# Editing a minibinder against ATP synthase epsilon chain

The target is the ATP synthase epsilon chain from Candidatus Uhrbacteria, or possibly one domain of it.

Target sequence: MPLHFKLVTPERILFEEDASSVTLPTSEGEITILPKHVPLVAALKPGVAELTRADGATEDIAVSGGFIQVMEGDRVTVLADTAERGEELTMETIEKAKKHAEELMRQKKFAGDASFAEAAAALERELARYKTVVRHRARKGLPVLDRANLPKSKNEV

Starting minibinder, 93 residues: MKEELEKLKKKLKELGEKYQKKLYEKVYEKFENLSDEEIIKKWKEIRKYFKKFGDEGAPLVFVIFMLGDDLDEDEEELLKLKKEIEKIIKKNQ

Predicted starting complex, target first:
Amino acid sequence: MPLHFKLVTPERILFEEDASSVTLPTSEGEITILPKHVPLVAALKPGVAELTRADGATEDIAVSGGFIQVMEGDRVTVLADTAERGEELTMETIEKAKKHAEELMRQKKFAGDASFAEAAAALERELARYKTVVRHRARKGLPVLDRANLPKSKNEV
Amino acid sequence: MKEELEKLKKKLKELGEKYQKKLYEKVYEKFENLSDEEIIKKWKEIRKYFKKFGDEGAPLVFVIFMLGDDLDEDEEELLKLKKEIEKIIKKNQ
Repeated sequence: MPLHFKLVTPERILFEEDASSVTLPTSEGEITILPKHVPLVAALKPGVAELTRADGATEDIAVSGGFIQVMEGDRVTVLADTAERGEELTMETIEKAKKHAEELMRQKKFAGDASFAEAAAALERELARYKTVVRHRARKGLPVLDRANLPKSKNEV
Repeated sequence: MKEELEKLKKKLKELGEKYQKKLYEKVYEKFENLSDEEIIKKWKEIRKYFKKFGDEGAPLVFVIFMLGDDLDEDEEELLKLKKEIEKIIKKNQ
């Protein structure tokens, strides 16, 4: 029996599919949910959610935090603040956004609480997206480095 | 303001095991009967509370606000906690 997986954002249901397993980042560590899993409630951490379908295909999803609910009948619902599919993300865009967030963190380190907290949350979101893209590309056998489009990389054979 | 929030986080952590498991079936039953549109609306309502309380308090906050008006007399401590959470959120807006 497959899991029924649903991912909810404040705007819409982003993802609703059957799966053989779901791996989620939680406040208490990464968990993998299989059919017949006991009911569970947990906090979702920023990171990578991984969905594996019955045919072995996998989907990586960047999540920014929220809530996980495992229900009877092999149903899993994730309530996320933001979420993006790995295949919708580009390495170039994420690398630029990640560097921007890192610089903002350095500049705001000694600023007021609100400014620093906002920069830290932005950085965690971008790191989750970056990690998602890296995992997605690695799974497909693509280059995982931010230099994938650089000309004349002599060290790659 | 930080003092009130930290006291509340500690209280949420201390009460989490006591109430979260007890109310687990009620939360599942209510959530299971929601439509997709109702789930989205409820998540919009609850997420602001998650942002204030971090990982340690979030499961109990979910239980409290998912049940909402379905909390009853036997859960008086949770009703008081709900009001404290709402007060903190209003003060920080």

The site lies on strands and adjoining loops of the target. Nonpolar V8, P10, I13, V41, F67 and L79 are accompanied by polar Q69 and charged K6, K45, R75 and D81. The binder meets this surface with its first three helices.

All structures and binding effects described here are predicted by a model, with none measured at the bench. Edits are always to the binder, and each mutant is compared with its parent, the best design so far.

## 1. Y28->N + F31->M + P59->I

Y28->N + F31->M + P59->I scores above the starting design and becomes the parent. On helix 1, Y28 rests against target Q69 and M71 and hydrogen-bonds to the V70 backbone, whereas N28 hydrogen-bonds to Q69. Position 31 shifts its packing from target T77 and L79 to Q69. On helix 3, I59 only grazes the target, as the proline does. No single edit can be credited.

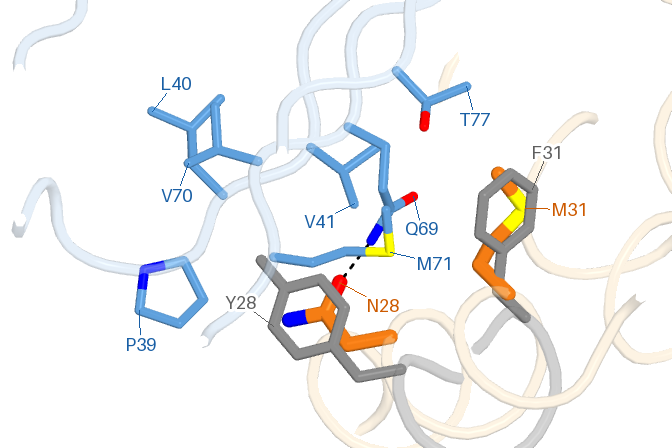
Y28->N and F31->M, with old side chains in gray, new ones in orange, and target residues including Q69, M71 and T77 in blue. These views use one predicted model apiece and draw its polar contacts as dashes; the text follows the consensus of the predictions, so the two can differ.

## 2. I40->Y

With I40->Y, the modelled interface deteriorates sharply. On helix 2, isoleucine lies against target R12 and I13. Tyrosine instead meets V8 and P10, hydrogen-bonding to the P10 backbone, and binder I39 loses target V8. The ring may be too bulky to preserve the local fit.

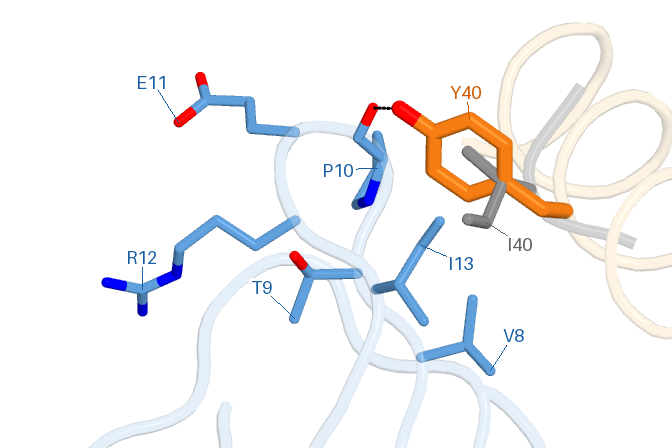
I40->Y beside target V8, P10, R12 and I13.

## 3. W43->Y + F62->Y + K82->Y

The mutant W43->Y + F62->Y + K82->Y scores below the parent. W43 on helix 2 spans target T9, P10, G66, L79 and A80 and hydrogen-bonds to the A80 backbone. Tyrosine covers less and bonds to D81 instead. Y62 on helix 3 keeps its packing and adds a hydrogen bond to target Q69, while position 82 makes no lasting contact. The new bonds may not repay the lost packing, which extends to binder I39, I40 and F50.

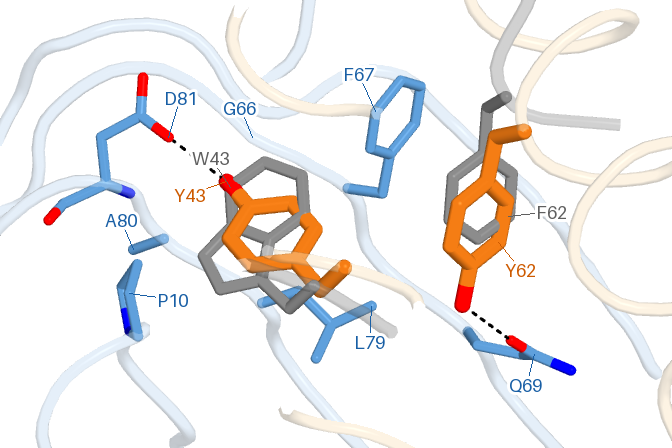
W43->Y and F62->Y with target P10, F67, Q69, A80 and D81.

## 4. V27->I + R47->F

V27->I + R47->F scores level with the parent and is not kept. Either residue at 27 only brushes target Q69. F47 on helix 2 touches target P10 and D81, but the salt bridges from binder R47 and K51 to D81 disappear. They seem dispensable here, or the ring compensates.

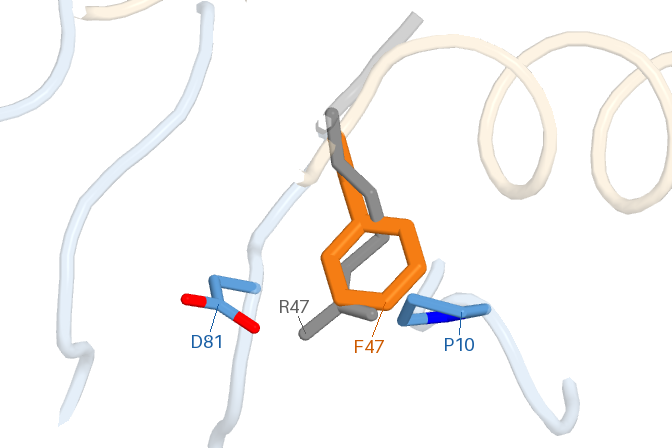
R47->F beside target P10 and D81.

## 5. A58->E

A58->E leaves expected affinity about unchanged, so alanine stays. On helix 3, alanine skims target F67, while glutamate reaches A43 and pairs with K45. The cost of desolvating the charges may cancel that gain.

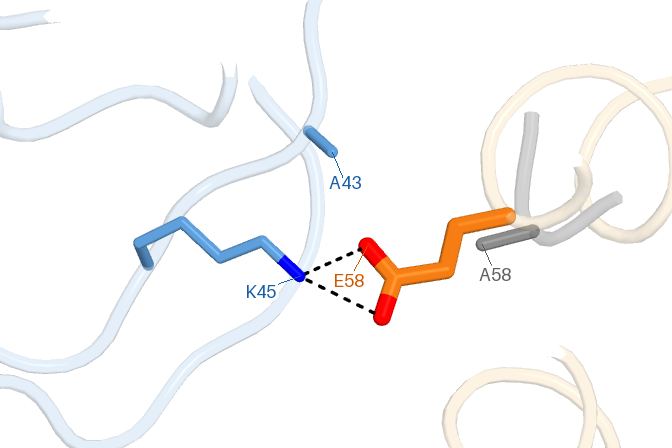
A58->E with target A43 and K45.

## 6. K2->Y + E32->Y + R47->Y

After K2->Y + E32->Y + R47->Y, the modelled interface is no better or worse, and the parent stands. The respective salt bridges to target D113, R75 and D81 vanish, as does that of binder K51. Y2 has no stable partner, but Y32 still leans on target R75 and Y47 on P10 and D81, which may be enough.

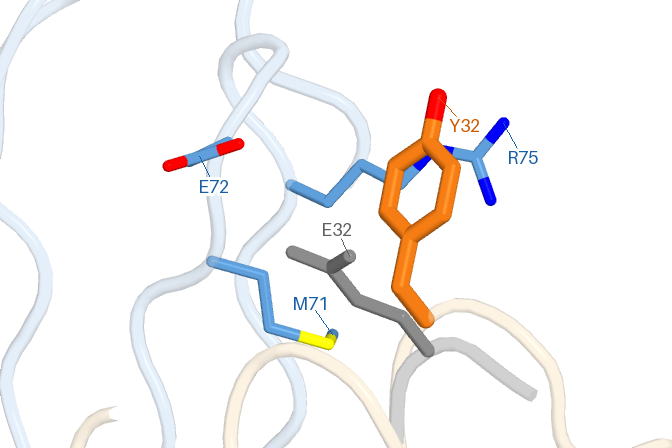
E32->Y near target M71, E72 and R75.

## 7. N28->Q

N28->Q scores much like the parent and is set aside. The longer amide gives up the hydrogen bond to target Q69 for one to the E72 backbone and packs against M71, apparently an even trade.

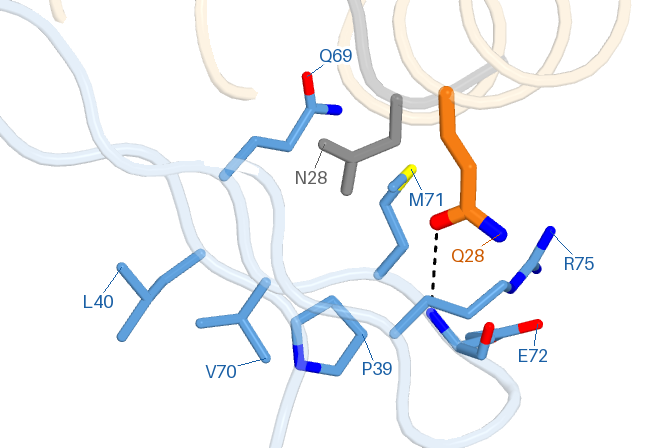
N28->Q among target Q69, M71 and E72.

## 8. F50->Y

F50->Y is expected to enhance affinity and is carried forward. The helix 2 ring stays against target F67, loses G66 and gains a hydrogen bond to D81. The added hydroxyl probably helps by engaging the carboxylate while aromatic packing persists.

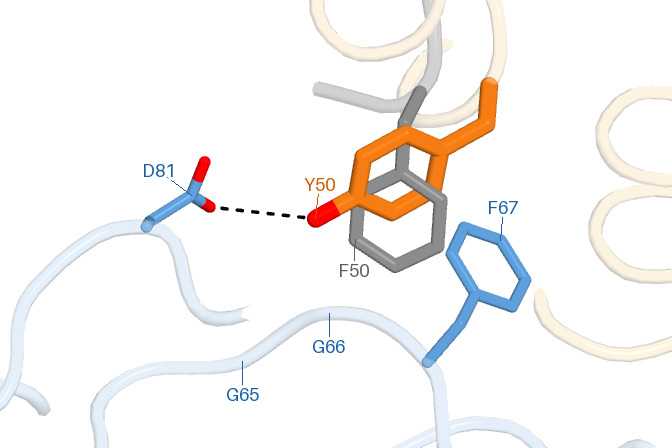
F50->Y with target G66, F67 and D81.

## 9. I40->Y + Y50->K + A58->Y

The combination I40->Y + Y50->K + A58->Y scores far below the parent. Position 40 moves from target P10, R12 and I13 to V8 and L79. K50 forms a salt bridge with target D81, but positions 50 and 58 both leave F67. The binder shifts, and its W43 loses the backbone hydrogen bond. I40->Y, already harmful alone, is a likely contributor.

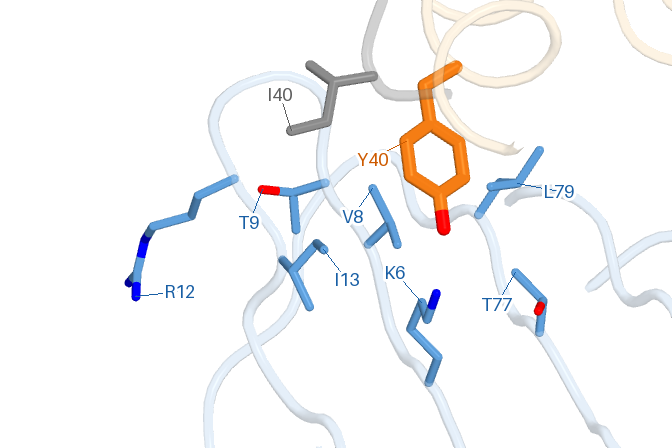
I40->Y amid target V8, R12, I13 and L79.

## 10. N28->I + M31->Y + E32->W

N28->I + M31->Y + E32->W is expected to reduce affinity. I28 retains target M71 but cannot hydrogen-bond to Q69, and W32 touches target R75 without a salt bridge. Y31 adds contact with target M71 and a hydrogen bond to T77. Lost polar pairing or extra bulk on helix 1 could be responsible.

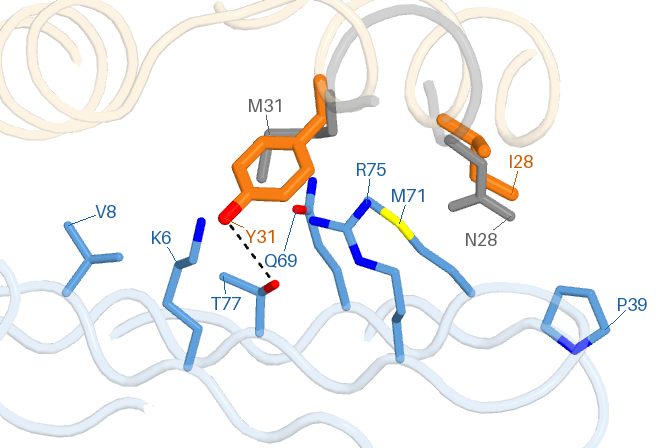
M31->Y and N28->I near target Q69, M71 and T77.

## 11. D36->R + Y50->F + A58->L

With D36->R + Y50->F + A58->L, the mutant scores far below the parent. The model cannot place it reliably, so its contacts are unknown. In the parent, D36 on helix 2 pairs with target K6, which arginine might repel, although target E16 is also close. F50 lacks the hydroxyl that reaches target D81, and L58 adds bulk where alanine meets F67.

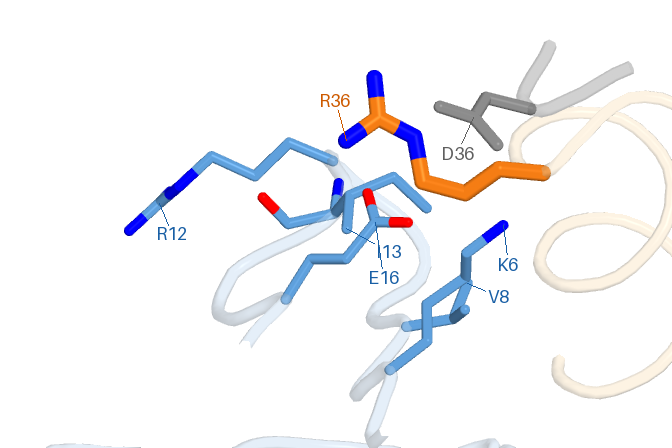
D36->R, overlaid on the parent's pose, near target K6, I13 and E16.

## 12. D36->A + F62->H

The modelled interface deteriorates greatly with D36->A + F62->H. A36 keeps target I13 but forfeits the K6 salt bridge. H62 retains target F67 and hydrogen-bonds to Q69, yet leaves V41 and L79. Binder I40 also loses target I13, and binder K51 its salt bridge. Either the missing charge or the reduced hydrophobic cover could dominate.

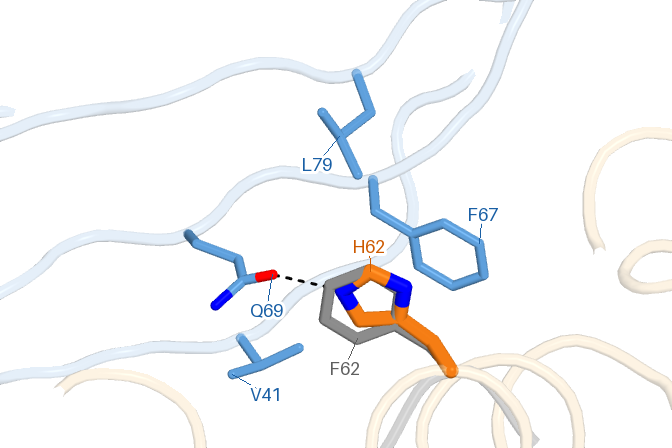
F62->H with target V41, F67, Q69 and L79.

## 13. I39->E

I39->E scores below the parent. This helix 2 position still touches target V8 and gains a salt bridge to K6. Placing a carboxylate against nonpolar valine probably costs more than the pairing returns.

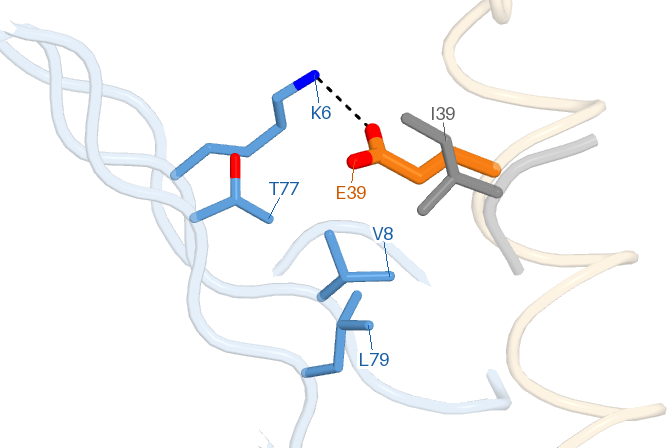
I39->E beside target K6 and V8.

## 14. A58->Q

A58->Q makes little difference to predicted affinity and is not adopted. Glutamine keeps target F67 and adds A43. As with glutamate, the longer reach brings no evident benefit.

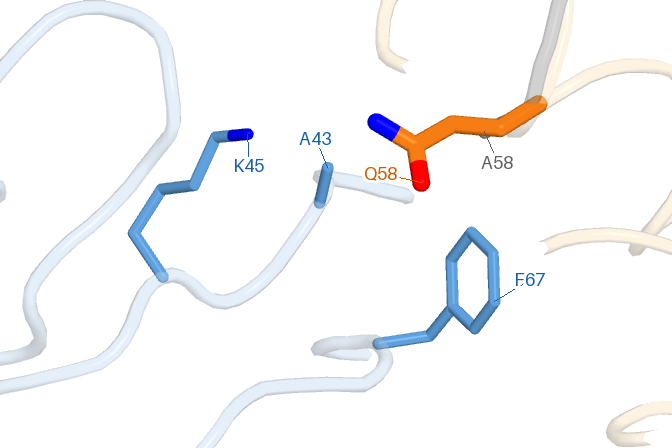
A58->Q near target A43, K45 and F67.

## 15. I40->W + I59->E + F62->L

I40->W + I59->E + F62->L is expected to reduce affinity severely. No dependable binding arrangement emerges, leaving only the parent's contacts as clues. W40 may crowd target P10, R12 and I13, E59 brings charge where isoleucine meets target V41 and A42, and L62 removes the ring lying against target V41, F67 and L79.

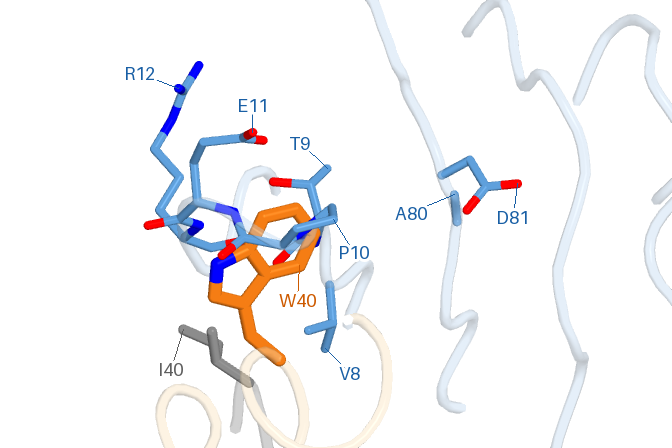
I40->W, overlaid on the parent's pose, near target V8, P10 and R12.

## 16. M31->Y + M66->V

M31->Y + M66->V scores far below the parent. Position 31 keeps target Q69 but exchanges T77 for M71, and binder N28 loses its hydrogen bond to Q69. On helix 3, V66 gives up methionine's faint contact with target L79. Both mutants carrying Y31 fare poorly, which suggests an awkward fit, though neither isolates it.

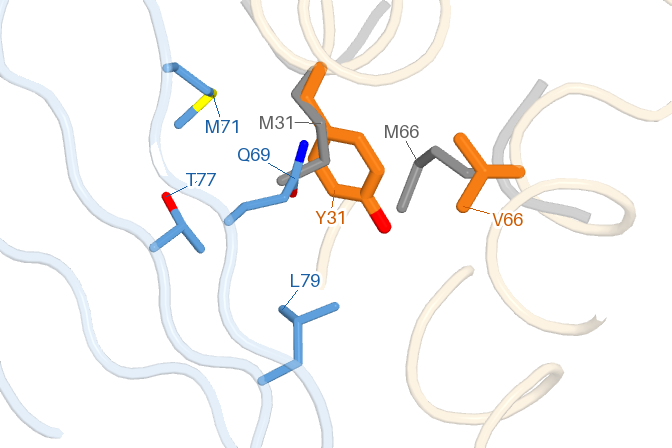
M31->Y and M66->V with target Q69, M71, T77 and L79.

## 17. Y24->L + K52->F

With Y24->L + K52->F, the modelled interface improves, and both edits are kept. On helix 1, leucine holds tyrosine's contacts with target L40 and V41 and adds P39. Position 52 has no persistent target contact before or after. Leucine may suit this nonpolar patch better, but an indirect effect of F52 cannot be excluded.

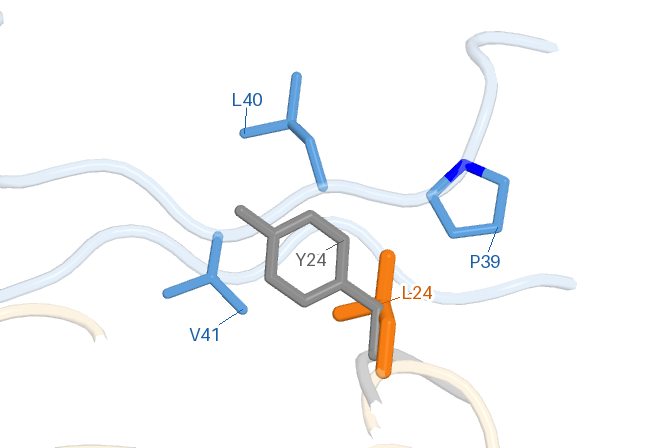
Y24->L against target P39, L40 and V41.

## What the target wants

The best design is mutant 17, which carries Y24->L + Y28->N + F31->M + F50->Y + K52->F + P59->I. It scores far above the start, and its interface is predicted with confidence.

Final sequence: MKEELEKLKKKLKELGEKYQKKLLEKVNEKMENLSDEEIIKKWKEIRKYYKFFGDEGAILVFVIFMLGDDLDEDEEELLKLKKEIEKIIKKNQ

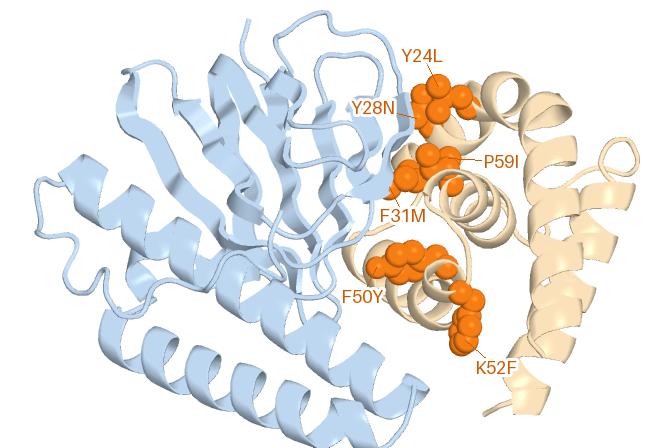
The final complex, with the target in pale blue, the binder in pale orange and side chains changed from the start as orange spheres.

The predictions favor broad nonpolar packing supported by well-placed polar groups. On binder helix 2, that means aliphatic I39 and I40 against target V8, P10 and I13, tryptophan at 43 reaching the target A80 backbone, and tyrosine at 50 joining target F67 and D81. Only Y50 is shown to be a gain on its own. An acid at 36, facing target K6, also appears worth keeping.

On helix 1, the favored set is leucine at 24 by target P39 to V41, an amide at 28 and flexible methionine at 31 near target Q69. On helix 3, it is hydrophobic I59 and F62, which together cover target V41, F67 and L79.

Binder positions 47 and 58 tolerate some variety, and an added salt bridge or hydrogen bond does not ensure a better prediction. The model disfavors tyrosine at 40 and glutamate at 39. On the weaker evidence of combined edits, it also disfavors tyrosine at 31, loss of the acid at 36, and smaller or more polar replacements for W43 and F62.